Designing a minibinder for an archaeal gamma carbonic anhydrase family protein

The target is a gamma carbonic anhydrase family protein from Archaea, possibly a single domain of it.

Target sequence: MKLSYKDKQPTISNAFFVAKNASIIGDVRLRNDTMVFFNAVLRGEDKPVVVEERSAVLDNAFVEGSRIGGGSLISHGATVHFAEIGEKVLIGIGAIVLDECIINQGAVIGAGAVVLSGTEVGENSLYTGVPAEKVKNIQGEKRVNTALASLREKCKHYHES

Starting binder sequence: SEEAEAAFVERLRRGPNPERLIRYVEERAYPFARDALIAELREALERGDAEDAVDILYFLFGYPPDFAELAEALN

The two are predicted to dock like this:
């Protein structure tokens, strides 16, 4: 479902998949080959939501006023709230990224982690826990690419009954 | 710990049979791309790339693995 908010409306380029029951509200910009899954909520009211090329927003995820860099994955039930997400980043299942966070290229936020407001996560870093803290350096790009390829393949098999 | 992770890496470099480790991971990993990531883990283990295998394990669990338990799975 797409909704306008005041003079702000969604802009969807050549998205790879957008679930019918996703909520796309206000100034939401979906770039080429993006995927938005079931019951995801993208809210671009106070700040735009920009989902750069080849990135995915999975089931029940909530993204408000944030930029998602290319080739990144916002996993099931994750929350990204007024944050900047770099390229080839994984935001893990049920993770929460709070206001003014910067998640740099290749970072991985662990499942259920809470990244407190104003945190800057370094490139190729794994952060986990509540509050999220760095655990190690990690080469996450390959794994994010694997996950995204798997999702693209799944999208080819969804059919209306 | 760093010590348990280092010991696990050294154990991997001895070329263990990966099937026990793969079964252990399959029972405990829940990511939506689980099968594809486990296939990459198997490939990393077969080519002896311990560093890649450890990164895949961190990714599959979403938090630091229990490396002592993983090492036991190799036995």
């Amino acid at each position: 479902m797409k909704l306008s908010y005041k003079d702000k409306q969604p802009t969807i380029s050549n998205a790879f998949f957008v679930a019918k029951n996703a909520s796309i509200i206000g100034d939401v910009r979906l770039r080429n080959d993006t995927m938005v899954f079931f019951n995801a909520v993208l809210r671009g009211e106070d700040k735009p939501v920009v989902v750069e090329e080849r990135s995915a927003v999975l089931d029940n995820a909530f993204v408000e006023g944030s930029r998602i860099g290319g080739g990144s994955l916002i996993s099931h039930g994750a929350t990204v709230h007024f944050a900047e997400i770099g390229e080839k980043v994984l935001i893990g299942i049920g993770a929460i990224v709070l206001d003014e966070c910067i998640i740099n290229q290749g970072a991985v936020i662990g499942a259920g982690a809470v990244v407190l407001s104003g945190t800057e996560v370094g490139e190729n870093s794994l952060y986990t826990g509540v509050p999220a803290e760095k655990v190690k350096n990690i080469q996450g790009e390959k794994r994010v690419n694997t996950a995204l390829a798997s999702l693209r393949e799944k999208c080819k098999h969804y059919h209306e009954s | 710990s760093e010590e348990a992770e280092a010991a696990f890496v050294e154990r991997l470099r001895r070329g263990p049979n990966p099937e026990r480790l793969i079964r252990y991971v399959e029972e405990r990993a829940y990511p939506f791309a689980r099968d594809a990531l486990i296939a990459e883990l198997r490939e990393a283990l077969e080519r002896g790339d311990a560093e890649d295998a450890v990164d895949i394990l961190y990714f599959l669990f979403g938090y630091p693995p229990d490396f002592a338990e993983l090492a036991e799975a190799l036995n």

All structures and binding effects described here are computed predictions, and none has been measured.

Design 1. Claim: swapping E40R, F59T and G62E into the binder improves on the baseline, the best design so far, which here is the starting sequence. Agree or disagree? Prediction: Disagree; it binds far worse. In the baseline, E40 in helix 3 forms a salt bridge with target R143, F59 in helix 4 rests against target L90, V108, R143 and V144, and loop residue G62 makes a backbone hydrogen bond with target A111. The variant has no reliable placement on the target. Charge repulsion between R40 and target R143 is plausible, but no swap can be singled out.

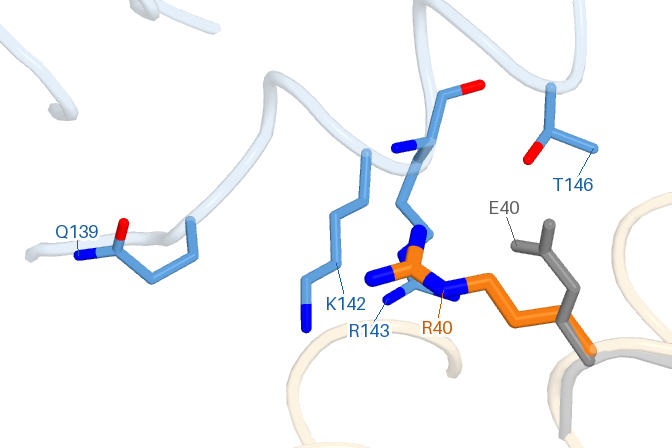
E40R laid onto the earlier design's pose, with the old side chain gray, the new one orange, and target Q139, K142, R143 and T146 blue. Throughout, dashed lines are the polar contacts of just the one model drawn; the text goes by what most predictions agree on, which may be fewer bonds.

Design 2. What is D55E likely to do to binding? Prediction: Likely nothing. In helix 4, the longer glutamate keeps aspartate's contact with target I138 and its hydrogen bond to the backbone of target Q139. It loses the salt bridge with target K136 but lies closer against Q139, and these changes may offset each other.

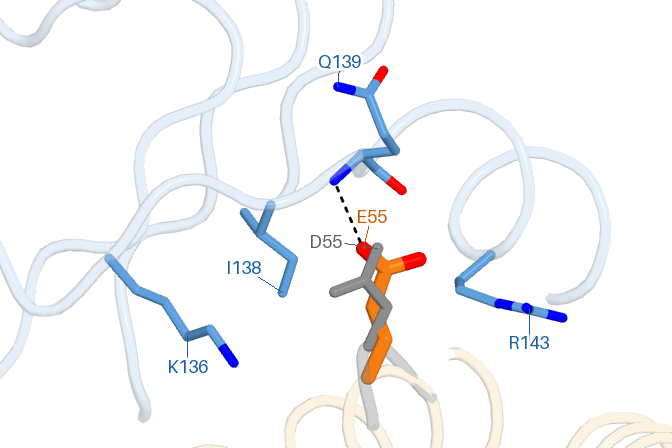
D55E with target K136, I138, Q139 and R143.

Design 3. Can the variant with F32S, D55S and F59Y out-bind the baseline? Prediction: No, it falls far short. The binder's loop residue F32 normally lies against target L58, L73, H76, A147 and L151. Serine offers little of that nonpolar surface, S55 lacks the charge to pair with target K136, and Y59 adds a hydroxyl in largely nonpolar surroundings. Any of these could matter, and the model cannot dock the variant with confidence.

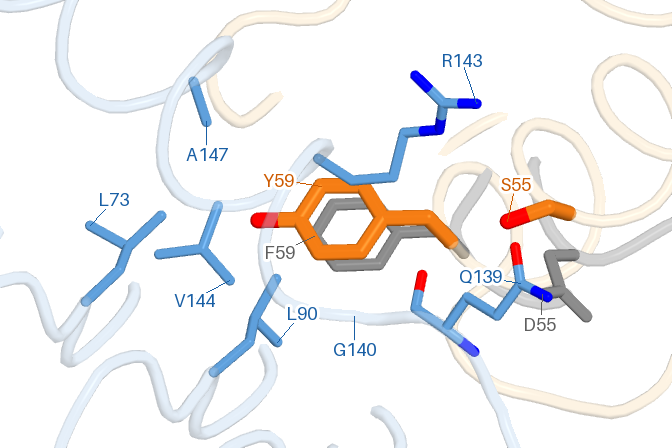
F59Y and D55S with target residues including L90, Q139, R143 and V144.

Design 4. Claim: the P64R variant is a better binder than the baseline. Agree or disagree? Prediction: Disagree; it's about equal. The binder's loop proline only grazes target T128 and V135, and arginine grazes just V135. Binder Y58 gains contact with V135, but the new charge finds no partner, which may be why little changes.

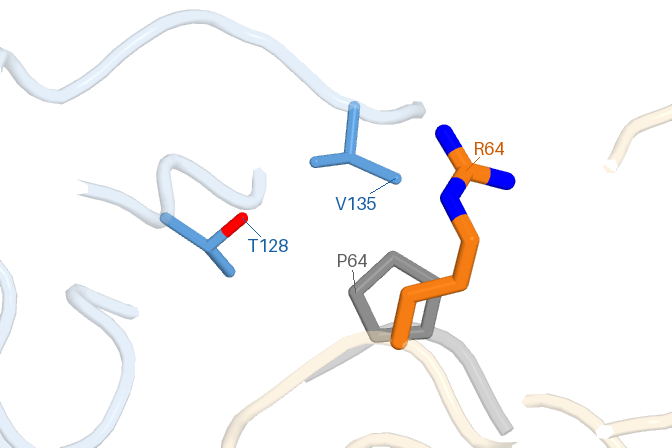
P64R with target T128 and V135.

Design 5. What are D52V, D55G and F59A together likely to do to binding? Prediction: Likely diminish it greatly. These swaps strip helix 4 of the aspartates that pair with target R143 and K136, along with the ring that covers target L90 and V108. No dependable binding geometry emerges, and the separate costs are unknown.

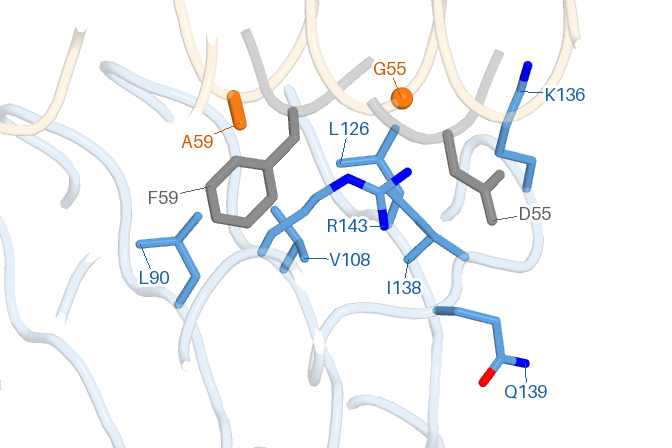
F59A and D55G with target residues including L90, V108, K136 and R143.

Design 6. Can the L37K variant out-bind the baseline? Prediction: No, it falls far short. L37 in the binder's helix 3 sits against target R143 and T146, and with lysine there the binder's position becomes uncertain. The likely problem is a positive charge replacing a nonpolar contact right beside the target's arginine.

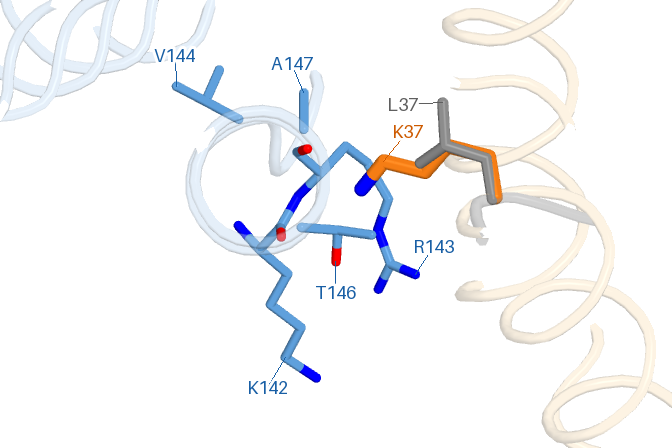
L37K laid onto the earlier design's pose, with target residues including R143, T146 and A147.

Design 7. Claim: the I56W variant is a better binder than the baseline. Agree or disagree? Prediction: Agree, it binds better. Isoleucine in helix 4 reaches only target R143, whereas tryptophan spreads across K142, R143 and T146. A broad aromatic ring can lie well along lysine and arginine side chains, which probably helps here. Target R143 also changes partners, leaving binder L37 and E40 and forming a salt bridge with binder D55, while E40 loses its hydrogen bond to target T146. I56W joins the baseline.

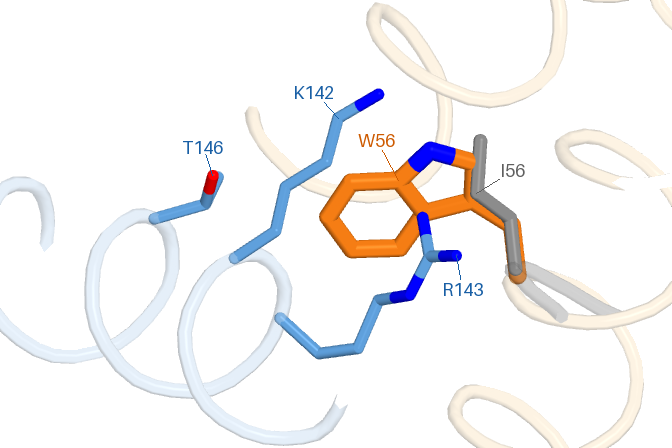
I56W with target K142, R143 and T146.

Design 8. What are A33P, D52V and Y58F together likely to do to binding? Prediction: Likely diminish it greatly. In the baseline, loop residue A33 touches target A147, D52 pairs with target K142 and R143, and Y58 in helix 4 lies on target L126, V135 and K136. The swaps stiffen the loop, remove a charge and drop a hydroxyl. With no trustworthy model of the complex, their effects cannot be separated.

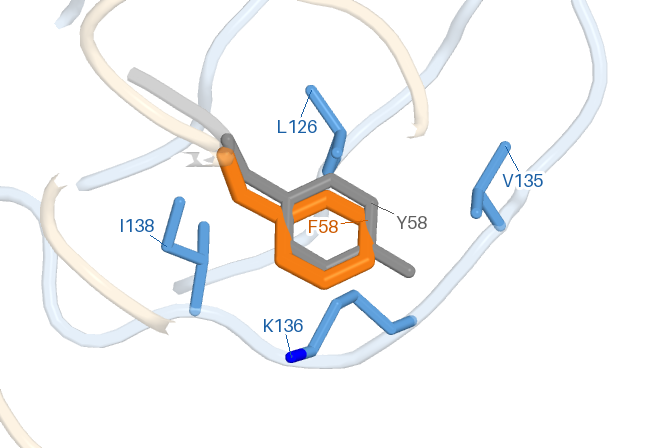
Y58F with target L126, V135, K136 and I138.

Design 9. Can the F32P variant out-bind the baseline? Prediction: Yes, it can. Phenylalanine now contacts target L58, L73 and H76. Proline keeps L58 and H76, gives up L73, and picks up target I93 as binder Y30 loses it. The contacts alone show no clear gain, so proline may help by holding the loop in a suitable shape. F32P is carried forward.

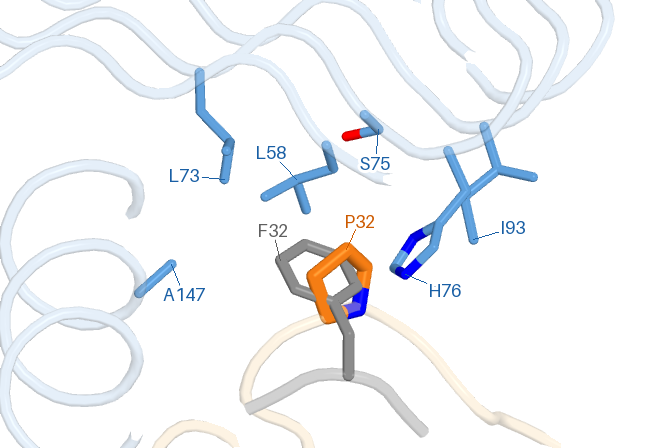
F32P with target residues including L58, L73, H76 and I93.

Design 10. Claim: the A36G variant is a better binder than the baseline. Agree or disagree? Prediction: Disagree; it binds worse. Either residue merely brushes target T146 and S150, but elsewhere binder E5 loses its salt bridge with target K136, and binder P32 comes away from target H76. Glycine tends to loosen helices, so the cost may come from a less steady helix 3.

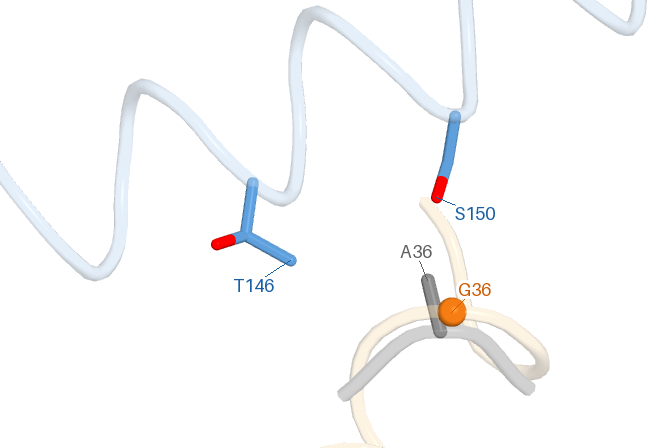
A36G with target T146 and S150.

Design 11. What are A33M, L37F and F59V together likely to do to binding? Prediction: Likely enhance it. M33 extends alanine's contact with target A147 to S150 and L151, and F37 adds target A147 to leucine's contact with T146. The smaller V59 keeps target R143 but leaves L90, V108 and V144, and binder P32 loses target L58. Fuller nonpolar coverage of the target's helix may outweigh those losses, though this design cannot assign the credit. All three swaps enter the baseline.

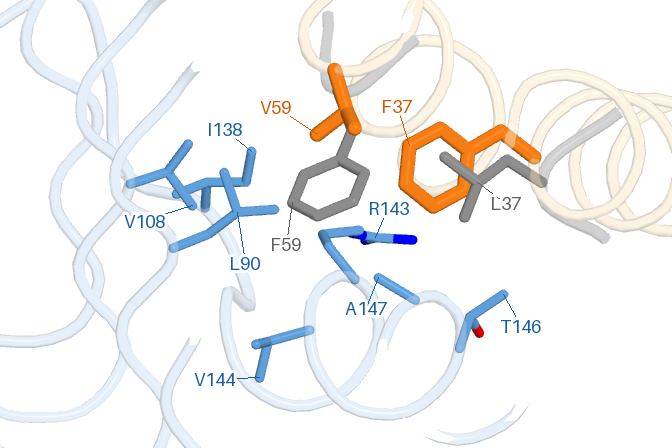
F59V and L37F with target residues including L90, V108, R143, T146 and A147.

Design 12. Can the D52G variant out-bind the baseline? Prediction: No, it falls short. D52 in helix 4 forms salt bridges with target K142 and R143, while glycine makes only glancing contact with R143. Losing the charge pairing is the likeliest cause, perhaps along with a weaker helix.

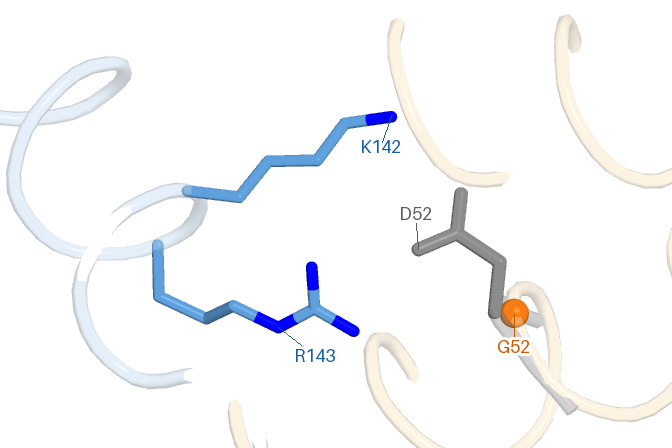
D52G with target K142 and R143.

Design 13. Claim: the E40D variant is a better binder than the baseline. Agree or disagree? Prediction: Disagree; it binds far worse. Binder E40 by now only skims target K142 and T146. Aspartate keeps the charge and even makes a hydrogen bond to T146, so the contacts do not explain the drop.

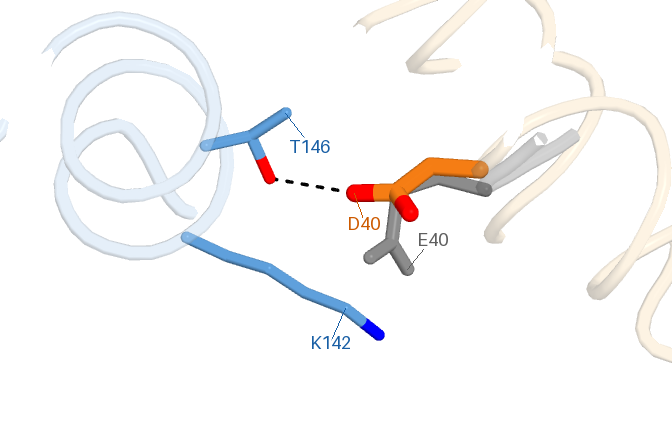
E40D with target K142 and T146.

Design 14. What is W56I likely to do to binding? Prediction: Likely diminish it greatly. Restoring isoleucine gives up target K142 and T146, and binder D55 loses its hold on target R143. Binder F37 gains contact with R143, and E40 recovers its salt bridge to R143 and hydrogen bond to T146, but these evidently do not compensate. This mirrors design 7 and supports the value of the large ring.

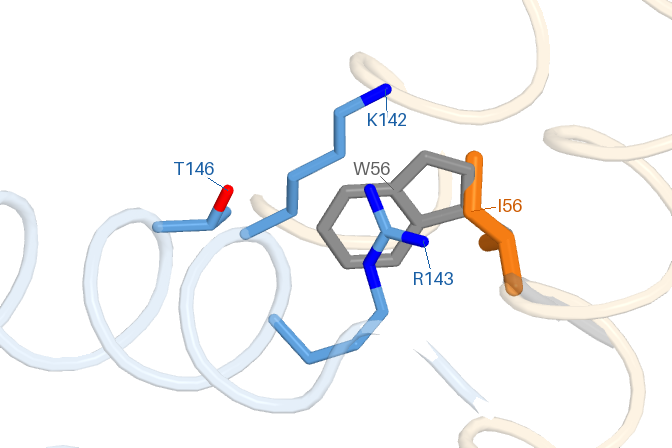
W56I with target K142, R143 and T146.

Design 15. Can the P64W variant out-bind the baseline? Prediction: No, it falls far short. Binder P64 now sits snugly on target T128 and V135, and tryptophan contacts the same residues, leaving the loss unexplained. Arginine was tolerated on an earlier baseline, so proline is not always required. The bulky ring may simply suit this loop poorly.

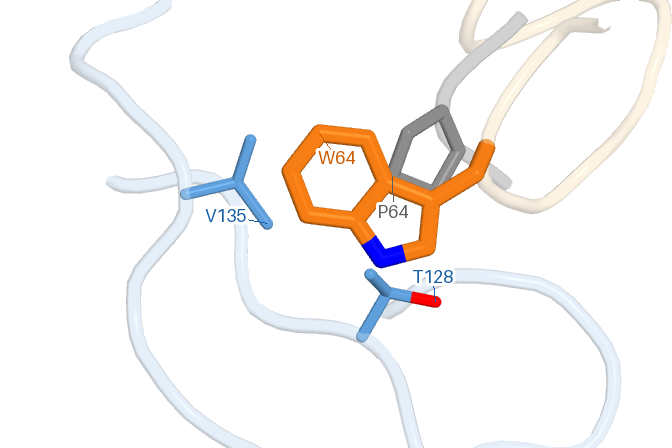
P64W with target T128 and V135.

Design 16. Claim: the Y58Q variant is a better binder than the baseline. Agree or disagree? Prediction: Disagree; it binds worse. The binder's tyrosine spans target L126, V135 and K136, whereas glutamine keeps only L126. Binder D55 also trades its salt bridge with K136 for a hydrogen bond to the backbone of target Q139. A flat ring seems to cover these target strands better than a slim polar chain.

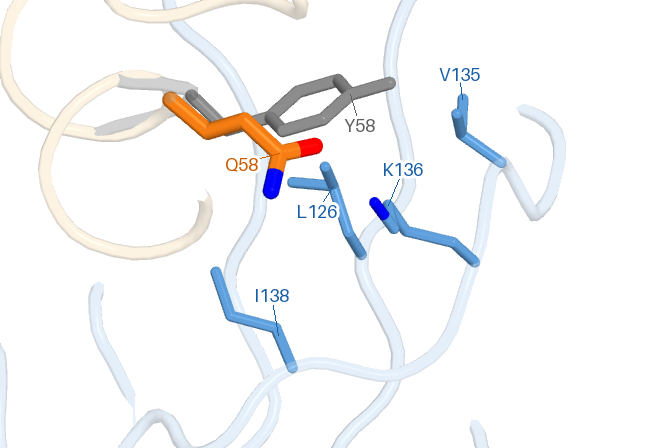
Y58Q with target L126, V135, K136 and I138.

Design 17. What is F37M likely to do to binding? Prediction: Likely diminish it. The binder's phenylalanine presses on target T146 and A147, while methionine makes only light contact with them and with R143. Nonpolar character alone seems insufficient, and the rigid ring probably fills the space better.

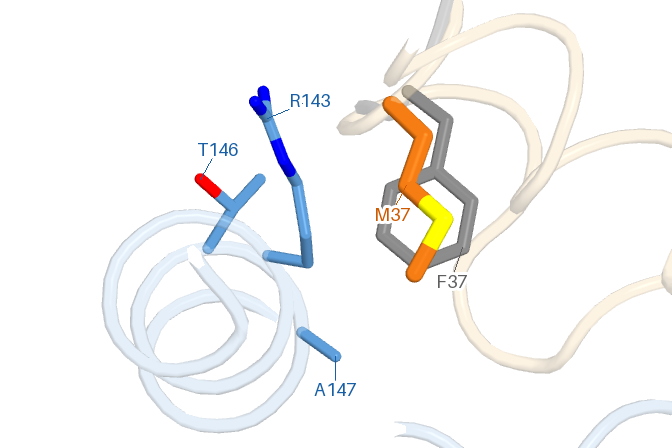
F37M with target R143, T146 and A147.

Design 18. Can the variant with A36W, F37R and E40A out-bind the baseline? Prediction: No, it falls far short. W36 gains contact with target T146, A147 and S150, but R37 leaves the target's helix and only brushes I93, and A40 hardly reaches T146. Binder P32 loses target H76 and I93, and binder M33 loses target A147. The result fits the poor showing of a positive charge at position 37 in design 6, though any of these swaps could contribute.

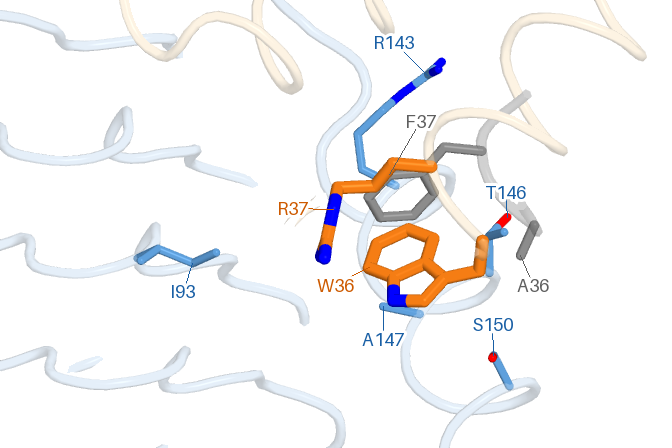
A36W and F37R with target I93, R143, T146, A147 and S150.

Design 19. Claim: the E40S variant is a better binder than the baseline. Agree or disagree? Prediction: Disagree; it binds far worse. Serine keeps a faint contact with target T146 and loses the one with K142, too little to explain the drop. Since aspartate also fares badly, charge alone is not the answer. Glutamate's longer reach or its greater tendency to form a helix may matter.

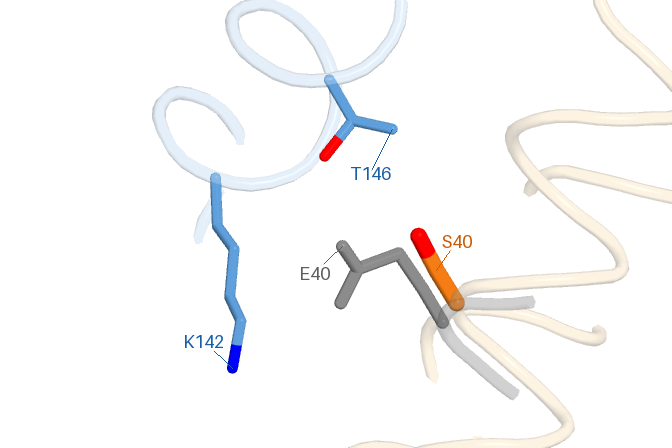
E40S with target K142 and T146.

The best design overall is design 11, carrying F32P, A33M, L37F, I56W and F59V. Its modelled interface is confident, and it is predicted to bind far better than the starting sequence.

Final binder sequence: SEEAEAAFVERLRRGPNPERLIRYVEERAYPPMRDAFIAELREALERGDAEDAVDWLYVLFGYPPDFAELAEALN

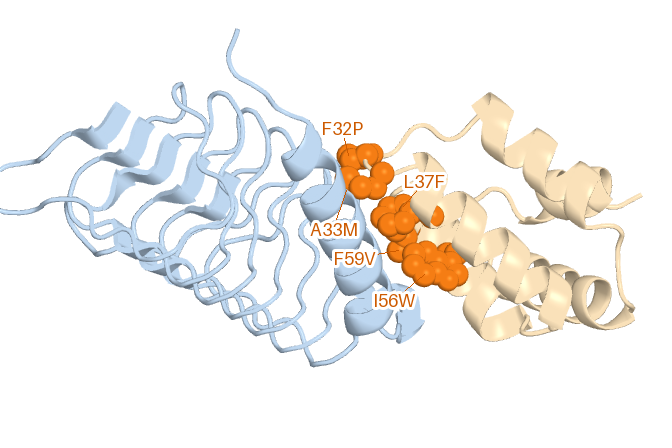
The whole final complex, with the target pale blue, the binder pale orange, and side chains that differ from the start as orange spheres.

What does this target want from a binder? The predictions favor broad nonpolar coverage of the target's helix from K142 to L151, with acidic residues beside its positive charges. The best supported choices are binder W56 across target K142, R143 and T146, and binder F37 on target T146 and A147. Binder D52 pairs with target K142 and R143, and binder D55 with target K136 and R143, although glutamate at 55 ties on the starting baseline. Binder M33 and V59 add nonpolar contact with the same helix, but are supported only as part of a combined change.

Around that core, the predictions favor binder P32 against target H76 and I93, and the ring of binder Y58 over target L126, V135 and K136. Binder P64 rests on target T128 and V135, and binder G62 keeps its backbone hydrogen bond to target A111. Binder E40 is worth keeping despite its sparse contacts.

In the binder, the predictions argue against a positive charge or methionine at 37, shortening E40, glycine at 36 or 52, returning to isoleucine at 56, glutamine at 58 and tryptophan at 64. Binder R47 remains close to the like charge of target K142, and whether replacing it would help is untested.